Mutating a minibinder against a DUF4864 domain

The target is a DUF4864 domain-containing protein from Lichenihabitantaceae, possibly one domain of a longer chain.

Target sequence: MADGDAPDAAAQTAIQSVITQQLNALQSEDGTTAESFASPGIKEKFPDPGAFMSMVHQSYSALVHPKSTHFGDLSQTALGLVQKMTIVDSKGGVWTAAYTMTQVDGQWRISGCFMLKSEAVEA

The binder is a helical miniprotein of 82 residues.

Starting sequence: SLSAEEFIRQLDVQFGIEDLGDEEEDLLVEALEEVFPDEFERIARELERALRQRRSGSRRTRRLRRFLRRLQRAVRRRRRRR

In silico complex, binder last:
């Protein structure tokens, strides 16, 4: 039985699977599949999968064709469970994504994402 | 950089900026510090810069400025801990 304050390994695996499947759908420009992993609140804002994909290109462009992604910590926060992921975008920029997660009928869904690009550290 | 404008759009996607209440702003500021501890001060700086270019008067801009003030307060608290 998992505590309400800490995620267990099964939850972590399921959350990472949901995010990975959405990333694969985004890479294929499959808005219908990509949006199926989002929470009802996101689906209500973007009922047209084309509009969802346009929003992703506008606000989350680094997720569409990353060179690499690496999952980081999964932690409980003031906004609920957050799964971090490091992204190297197609131009070599490094981002940290923070996916806010929720359960809908026992299944994990993405309720939001914040992404910040790291500042380059160069001499 | 387009980072601050993308961040503002991400806030709108997830929350709806004009619908942010005090409680939601507090939770968001707390979560951002927890999630982005190394970038937290930069988020505040970039948001401040982005909002300086906007005229006052819109509900959206006033709510973003209120959020910025909360964020700046959290930055000062963090600096005292360092």

The site on the target combines strands bearing W95, F114 and L116, a helical edge with K45 and S59, and loops containing Y60, A78, L79 and E119. All structures and binding effects here are computed rather than measured, and may be mistaken. Each trial mutates the parent sequence, the best binder so far, and is compared with it.

Trial 1 makes R9→I/Q14→Y/R42→Q. In the parent, R9 hydrogen-bonds to the target's Q58 backbone, Q14 bonds to target T100, and R42 both bonds to the target's K117 backbone and forms a salt bridge with its E119. Bearing these substitutions, the binder is predicted to bind much less strongly. I9 and Y14 offer only packing, and Q42 merely grazes the target, so the lost polar bonds are a plausible cause.

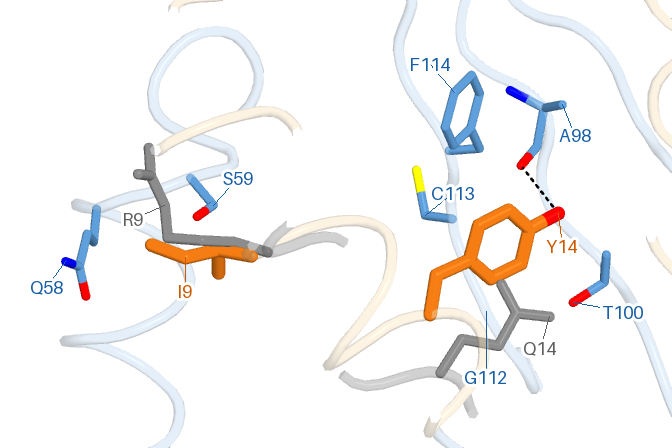
Q14→Y and R9→I near target Q58, T100 and G112, with old side chains gray, new ones orange and target residues blue. Dashes in these pictures mark polar contacts in a single prediction; the discussion ignores those that don't recur across predictions.

Trial 2 makes S3→L/Q14→H/L27→I/E46→Y. S3 has no stable contact, Q14 bonds to target T100, L27 rests on target A78, and E46 lies near the like-charged target E119. If the binder takes on these mutations, its engagement will likely be badly impaired. L3 reaches target W95 and K117, and the charge repulsion disappears. H14 trades T100 for the target's C113 backbone, while binder F15 loses target L79. These shifts may outweigh the apparent gains.

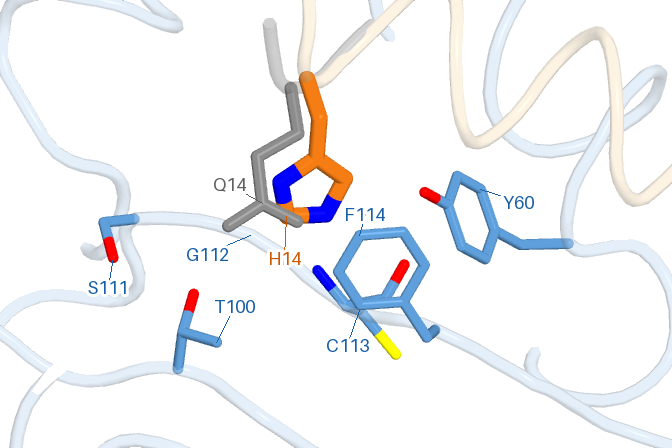
Q14→H beside target T100, G112, C113 and F114.

Trial 3 makes V13→T/A31→Q/E39→N/R42→Y. V13 lies against target F46 and M55, A31 against target L79 and E39 against target L116, while R42 pairs with target E119. For this variant, predicted binding deteriorates sharply. Q31 and N39 add hydrogen bonds, but T13 loses M55 and Y42 cannot form a salt bridge. The new bonds may be poor compensation for lost nonpolar packing and charge pairing.

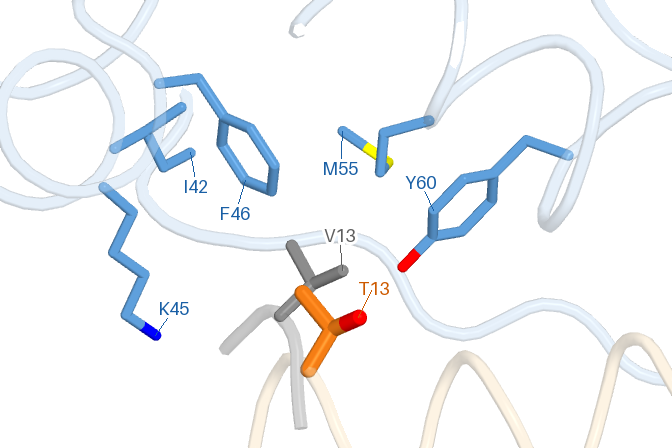
V13→T among target K45, F46 and M55.

Trial 4 makes L27→A/E30→V/E34→I in the second helix. L27 and E30 touch target A78, and E34 bonds to that residue's backbone while lying against target T77. The variant is expected to lose affinity. A27 still touches A78, but V30 loses its contact and I34 keeps only the packing, which probably loosens the hold on this loop.

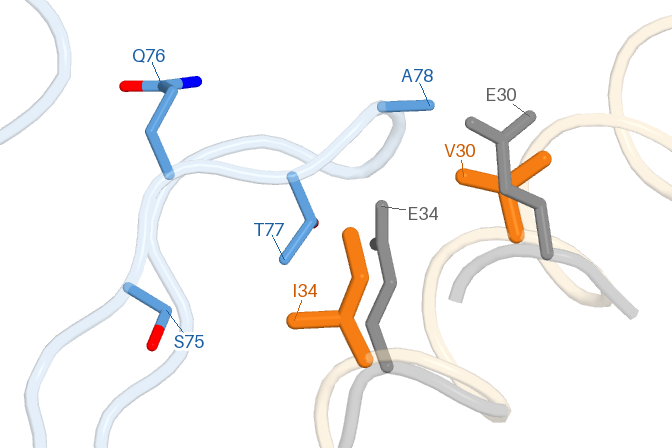
E34→I and E30→V beside target T77 and A78.

Trial 5 makes V13→E/F15→L/A31→L/E46→N. V13 touches target F46 and M55, F15 spans target L79 and F114, A31 meets L79, and E46 sits near target E119. Predicted affinity is greatly diminished versus the parent. L31 reaches F114 and E13 bonds to target S59, but E13 gives up F46 and L15 makes no lasting contact. Binder F7 also leaves F114, suggesting that the first helix's hydrophobic face has come loose.

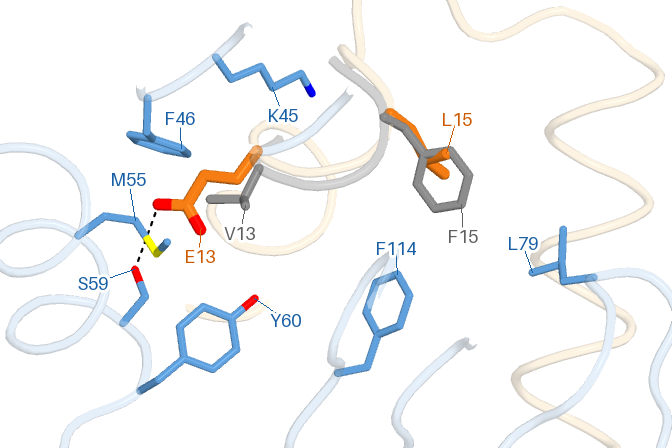
V13→E and F15→L with target F46, M55, L79 and F114.

Trial 6 makes F7→L/L27→I/R42→K. F7 rests on target F114, L27 on target A78, and R42 engages target K117 and E119. With these substitutions, the modelled binder holds the target far more weakly. I27 keeps its contact, but L7 falls short of F114, and K42 retains the K117 backbone bond without the salt bridge. Similar chemistry may not suffice where side-chain shape and reach matter.

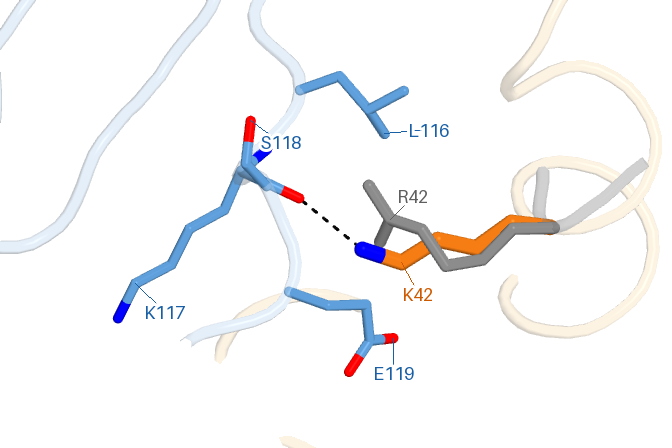
R42→K next to target K117 and E119.

Trial 7 makes R9→H/Q10→L/L28→M/R42→Y. R9 bonds to the target's Q58 backbone and Q10 to its S59 and M115 backbone, while L28 touches target F114 and R42 pairs with target E119. Should the binder take these on, its engagement will likely be severely impaired. H9 bonds to S59 and M28 moves to target L79, but Y42 has no stable contact. L10 lacks the amide for glutamine's backbone bonds, a likely part of the cost.

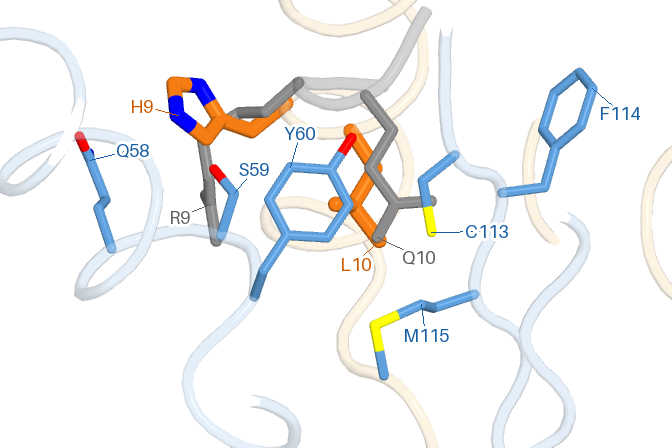
Q10→L and R9→H near target Q58, S59, Y60 and M115.

Trial 8 makes L28→I/R60→A/R78→A. L28 touches target F114, while both arginines lie in the binder's fourth helix with no stable target contact. For this variant, predicted binding improves, and it becomes the parent sequence. I28 shifts to target L79 and binder L32 now meets F114, while the alanines remain off the interface. Better packing or less crowding of positive charge could be responsible, but the contacts do not settle it.

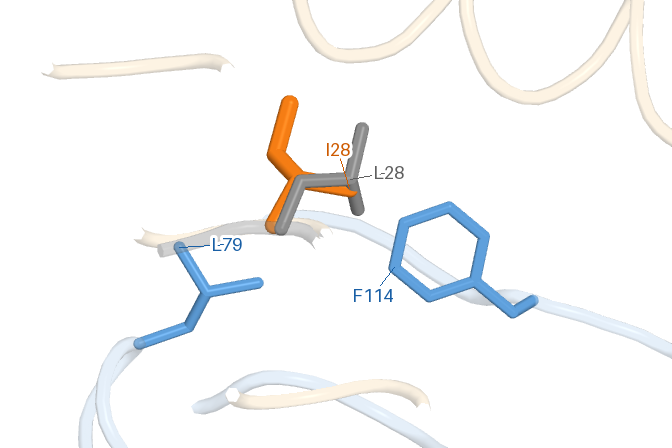
L28→I beside target L79 and F114.

Trial 9 makes Q10→E/F15→G/A31→L/E39→S. Q10 bonds to the target's S59 and M115 backbone, F15 and A31 touch target L79, and E39 touches target L116. The variant is predicted to lose much of its affinity. The binder cannot be placed reliably on the target, so any explanation rests on chemistry alone. Glutamate lacks glutamine's hydrogen-bond donor, and glycine both removes an aromatic ring and tends to weaken helices.

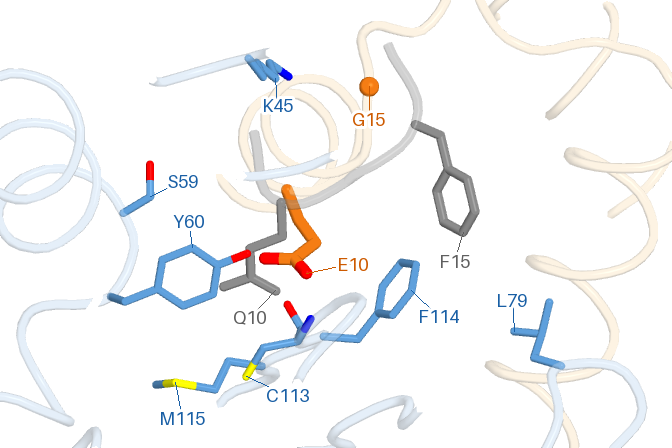
Q10→E and F15→G with target S59, L79, F114 and M115.

Trial 10 makes Q14→N/A31→F/E39→Q. Q14 bonds to target T100 and, through its own backbone, target K45; A31 touches target L79 and E39 target L116. Predicted affinity is roughly retained, and the parent stays. N14 bonds instead to target Y60 and the C113 backbone, F31 spreads across target L79, V82 and F114, and Q39 keeps L116. Binder L32 and V35 lose F114 and V82 respectively, so gains and losses may cancel.

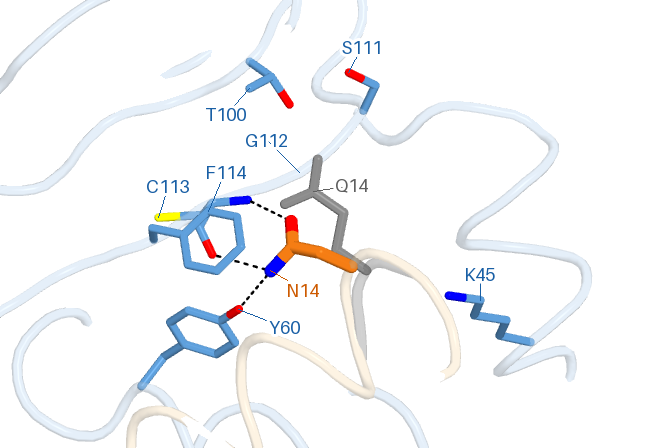
Q14→N among target Y60, T100, C113 and F114.

Trial 11 makes S3→T/L27→N/L32→F. S3 has no stable contact, L27 touches target A78 and L32 touches target F114. Bearing these substitutions, the binder is expected to bind less strongly. T3 reaches target K117 and N27 keeps A78, but F32 moves to target L116, and binder E34 lets go of the target's T77–A78 loop. The larger ring may nudge the second helix out of place.

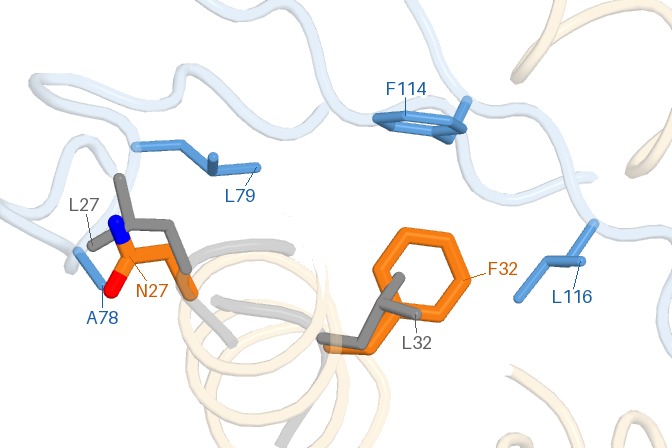
L27→N and L32→F near target A78, F114 and L116.

Trial 12 makes R9→H/Q10→M/L11→F. R9 now only brushes target Q58 and S59, Q10 bonds to the target's S59 and M115 backbone, and L11 rests on target F114. If the binder adopts these mutations, its engagement will likely be greatly impaired. H9 bonds to S59 and F11 stays on F114. M10 packs against target Y60, F114 and M115 without hydrogen bonds, again suggesting that filling this space cannot replace the amide.

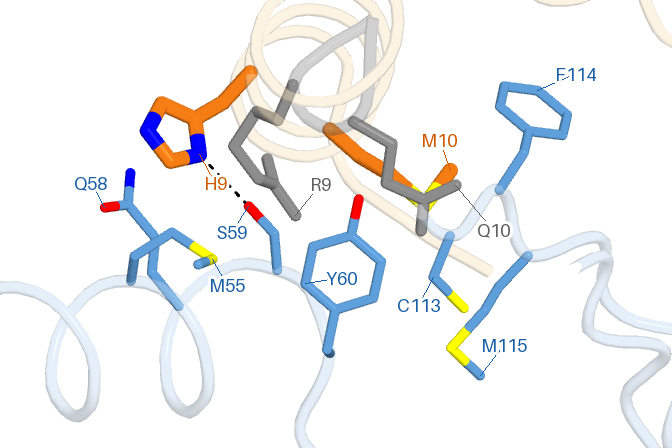
Q10→M and R9→H near target S59, Y60 and M115.

Trial 13 makes G16→E/E30→I/L32→F. G16, in a loop, grazes target K45, E30 touches target A78, and L32 touches target F114. For this variant, binding probably deteriorates. E16 forms a salt bridge with K45 and the other new residues keep their partners, yet binder F7 loses F114 and Q14 loses K45. Replacing a flexible glycine or enlarging residue 32 may disturb the neighboring first helix.

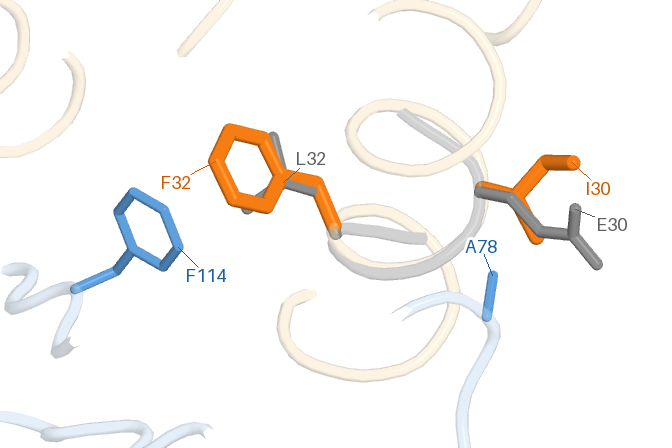
E30→I and L32→F beside target A78 and F114.

Trial 14 makes G16→A/E30→D/R42→F. G16 lies at the edge of target K45, E30 rests on target A78, and R42 engages target K117 and E119. The variant is expected to lose a great deal of affinity. The backbone of A16 bonds to K45, but binder V13 and Q14 stop doing so. D30 scarcely reaches A78 and F42 has no lasting contact, so the loss may be spread across the interface.

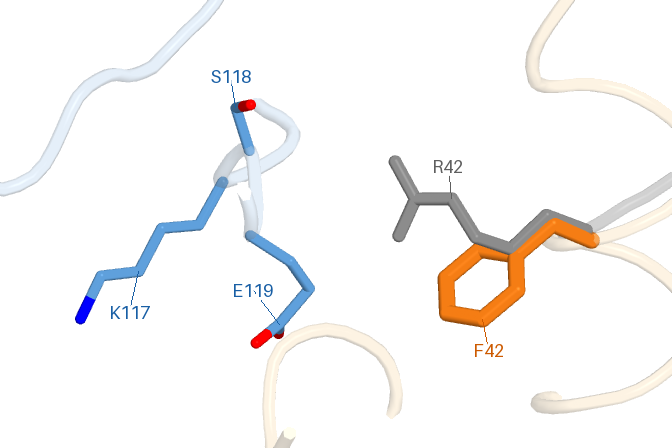
R42→F next to target K117, S118 and E119.

Trial 15 makes E18→F/E25→Q/I28→L/E30→R. E18 and E25 have no stable contacts, I28 touches target L79, and E30 touches target A78. Predicted affinity is far below the parent's. L28 keeps L79 and the residues at 18 and 25 remain uninvolved, while R30 leaves A78 and binder F15 leaves L79. These changes explain the size of the drop only partly; removing so much negative charge might also affect the binder's fold.

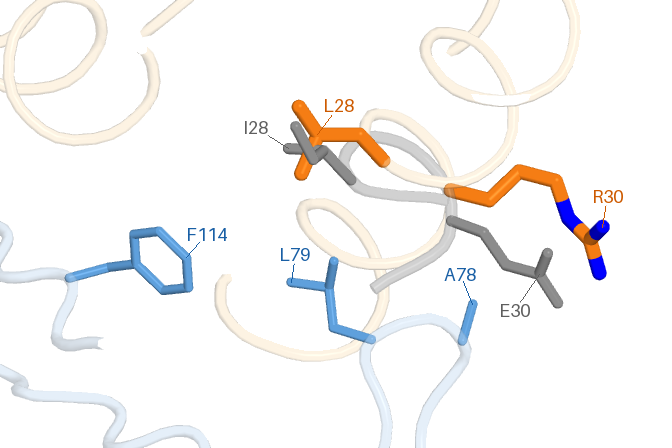
I28→L and E30→R near target A78, L79 and F114.

Trial 16 makes S3→E/E30→Y/R42→A. S3 has no stable partner, E30 touches target A78, and R42 engages target K117 and E119. Carrying these substitutions, the binder is predicted to bind far less strongly. E3 forms a salt bridge with K117, but Y30 and A42 only skim the target, and binder E39 loses target L116. The new charge pair apparently cannot make up for the loosened second and third helices.

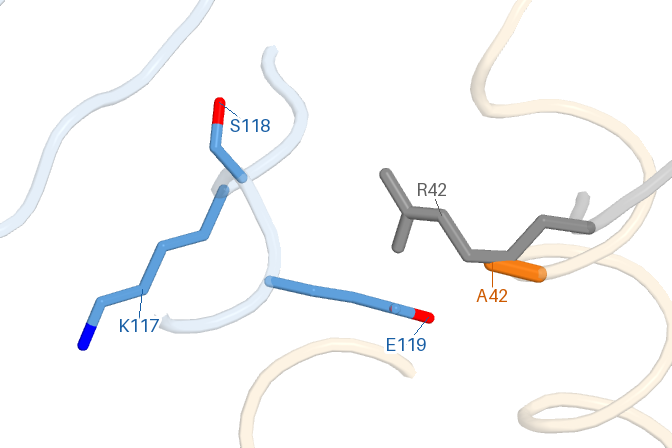
R42→A next to target K117, S118 and E119.

Trial 17 makes E6→L/Q14→N/L27→R/A31→F. E6 touches target W95, Q14 bonds to target K45 and T100, L27 touches target A78, and A31 touches target L79. If the binder takes these on, its engagement will likely be enhanced, and this variant becomes the parent sequence. L6 spans target S59 and W95, and R27 keeps A78. N14 bonds to target Y60 and the C113 backbone, while F31 covers target L79, V82, A98 and F114. Trial 10 shared Q14→N/A31→F without a predicted gain, so the difference presumably involves L6, R27 or keeping E39. Leucine against tryptophan is chemically attractive, but its effect is not isolated.

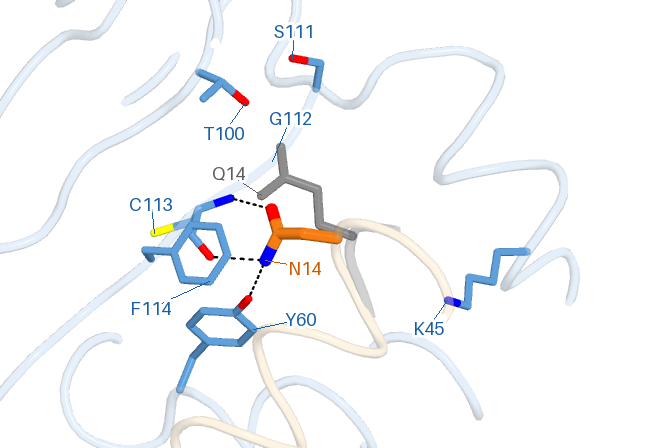
Q14→N among target K45, Y60, T100 and C113.

Trial 18 makes L6→Q/L11→W/N14→T/F31→S. L6 touches target S59 and W95, L11 rests on target F114, N14 bonds to target Y60 and C113, and F31 covers the patch around target L79 and V82. For this variant, predicted binding deteriorates markedly. Q6 keeps only W95, W11 stays on F114, T14 loses the hydrogen bonds, and S31 touches only L79. Losing both polar anchoring and hydrophobic cover probably accounts for the decline.

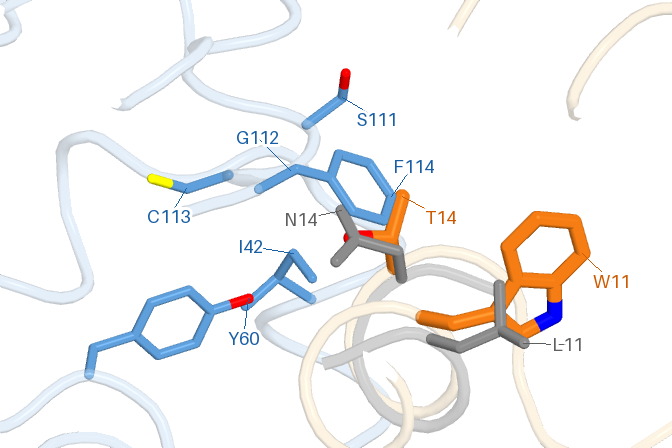
N14→T and L11→W near target Y60, G112, C113 and F114.

The best design is that of trial 17, carrying E6→L/Q14→N/L27→R/L28→I/A31→F/R60→A/R78→A. It is predicted to bind far better than the starting sequence, with a confidently modelled interface.

Final sequence: SLSAELFIRQLDVNFGIEDLGDEEEDRIVEFLEEVFPDEFERIARELERALRQRRSGSRATRRLRRFLRRLQRAVRRARRRR

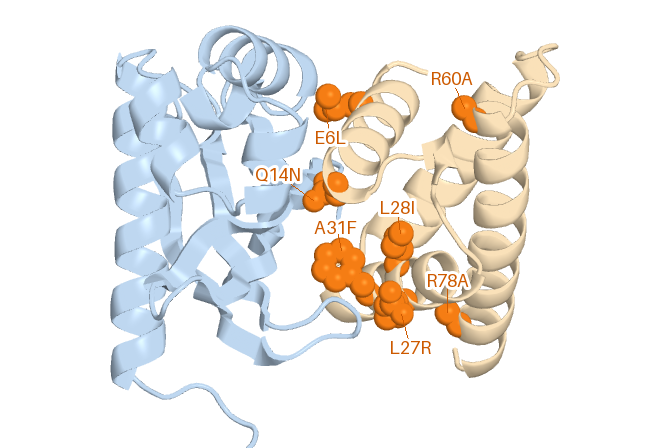
The final complex, with the target pale blue, the binder pale orange and side chains that differ from the start as orange spheres.

Because mutations always came in groups, the lessons for individual positions are inferences. The predictions favor a hydrophobic face centered on target F114, built from binder F7, L11, F15, F31 and F36, with F15 and F31 also covering target L79. At its margins they favor nonpolar side chains: binder L6 on target W95, V13 on target F46 and M55, and I43 on target L116. Binder F36 and I43 were never varied, so their support comes from contacts alone.

Around this face, the predictions favor precisely placed polar groups: glutamine at binder position 10 for the target's S59 and M115 backbone, an amide at 14 (asparagine in the best design), and arginine at 42 for the target's K117 backbone and E119. Glutamates at binder positions 30 and 34 appear to suit the target's T77–A78 loop. The predictions disfavor shrinking binder F7 or F15, making V13 polar, enlarging L11 or L32 to an aromatic residue, and replacing Q10 or R42, even with a similar side chain. Extra hydrogen bonds or salt bridges at the rim did not rescue predicted binding when these contacts were lost.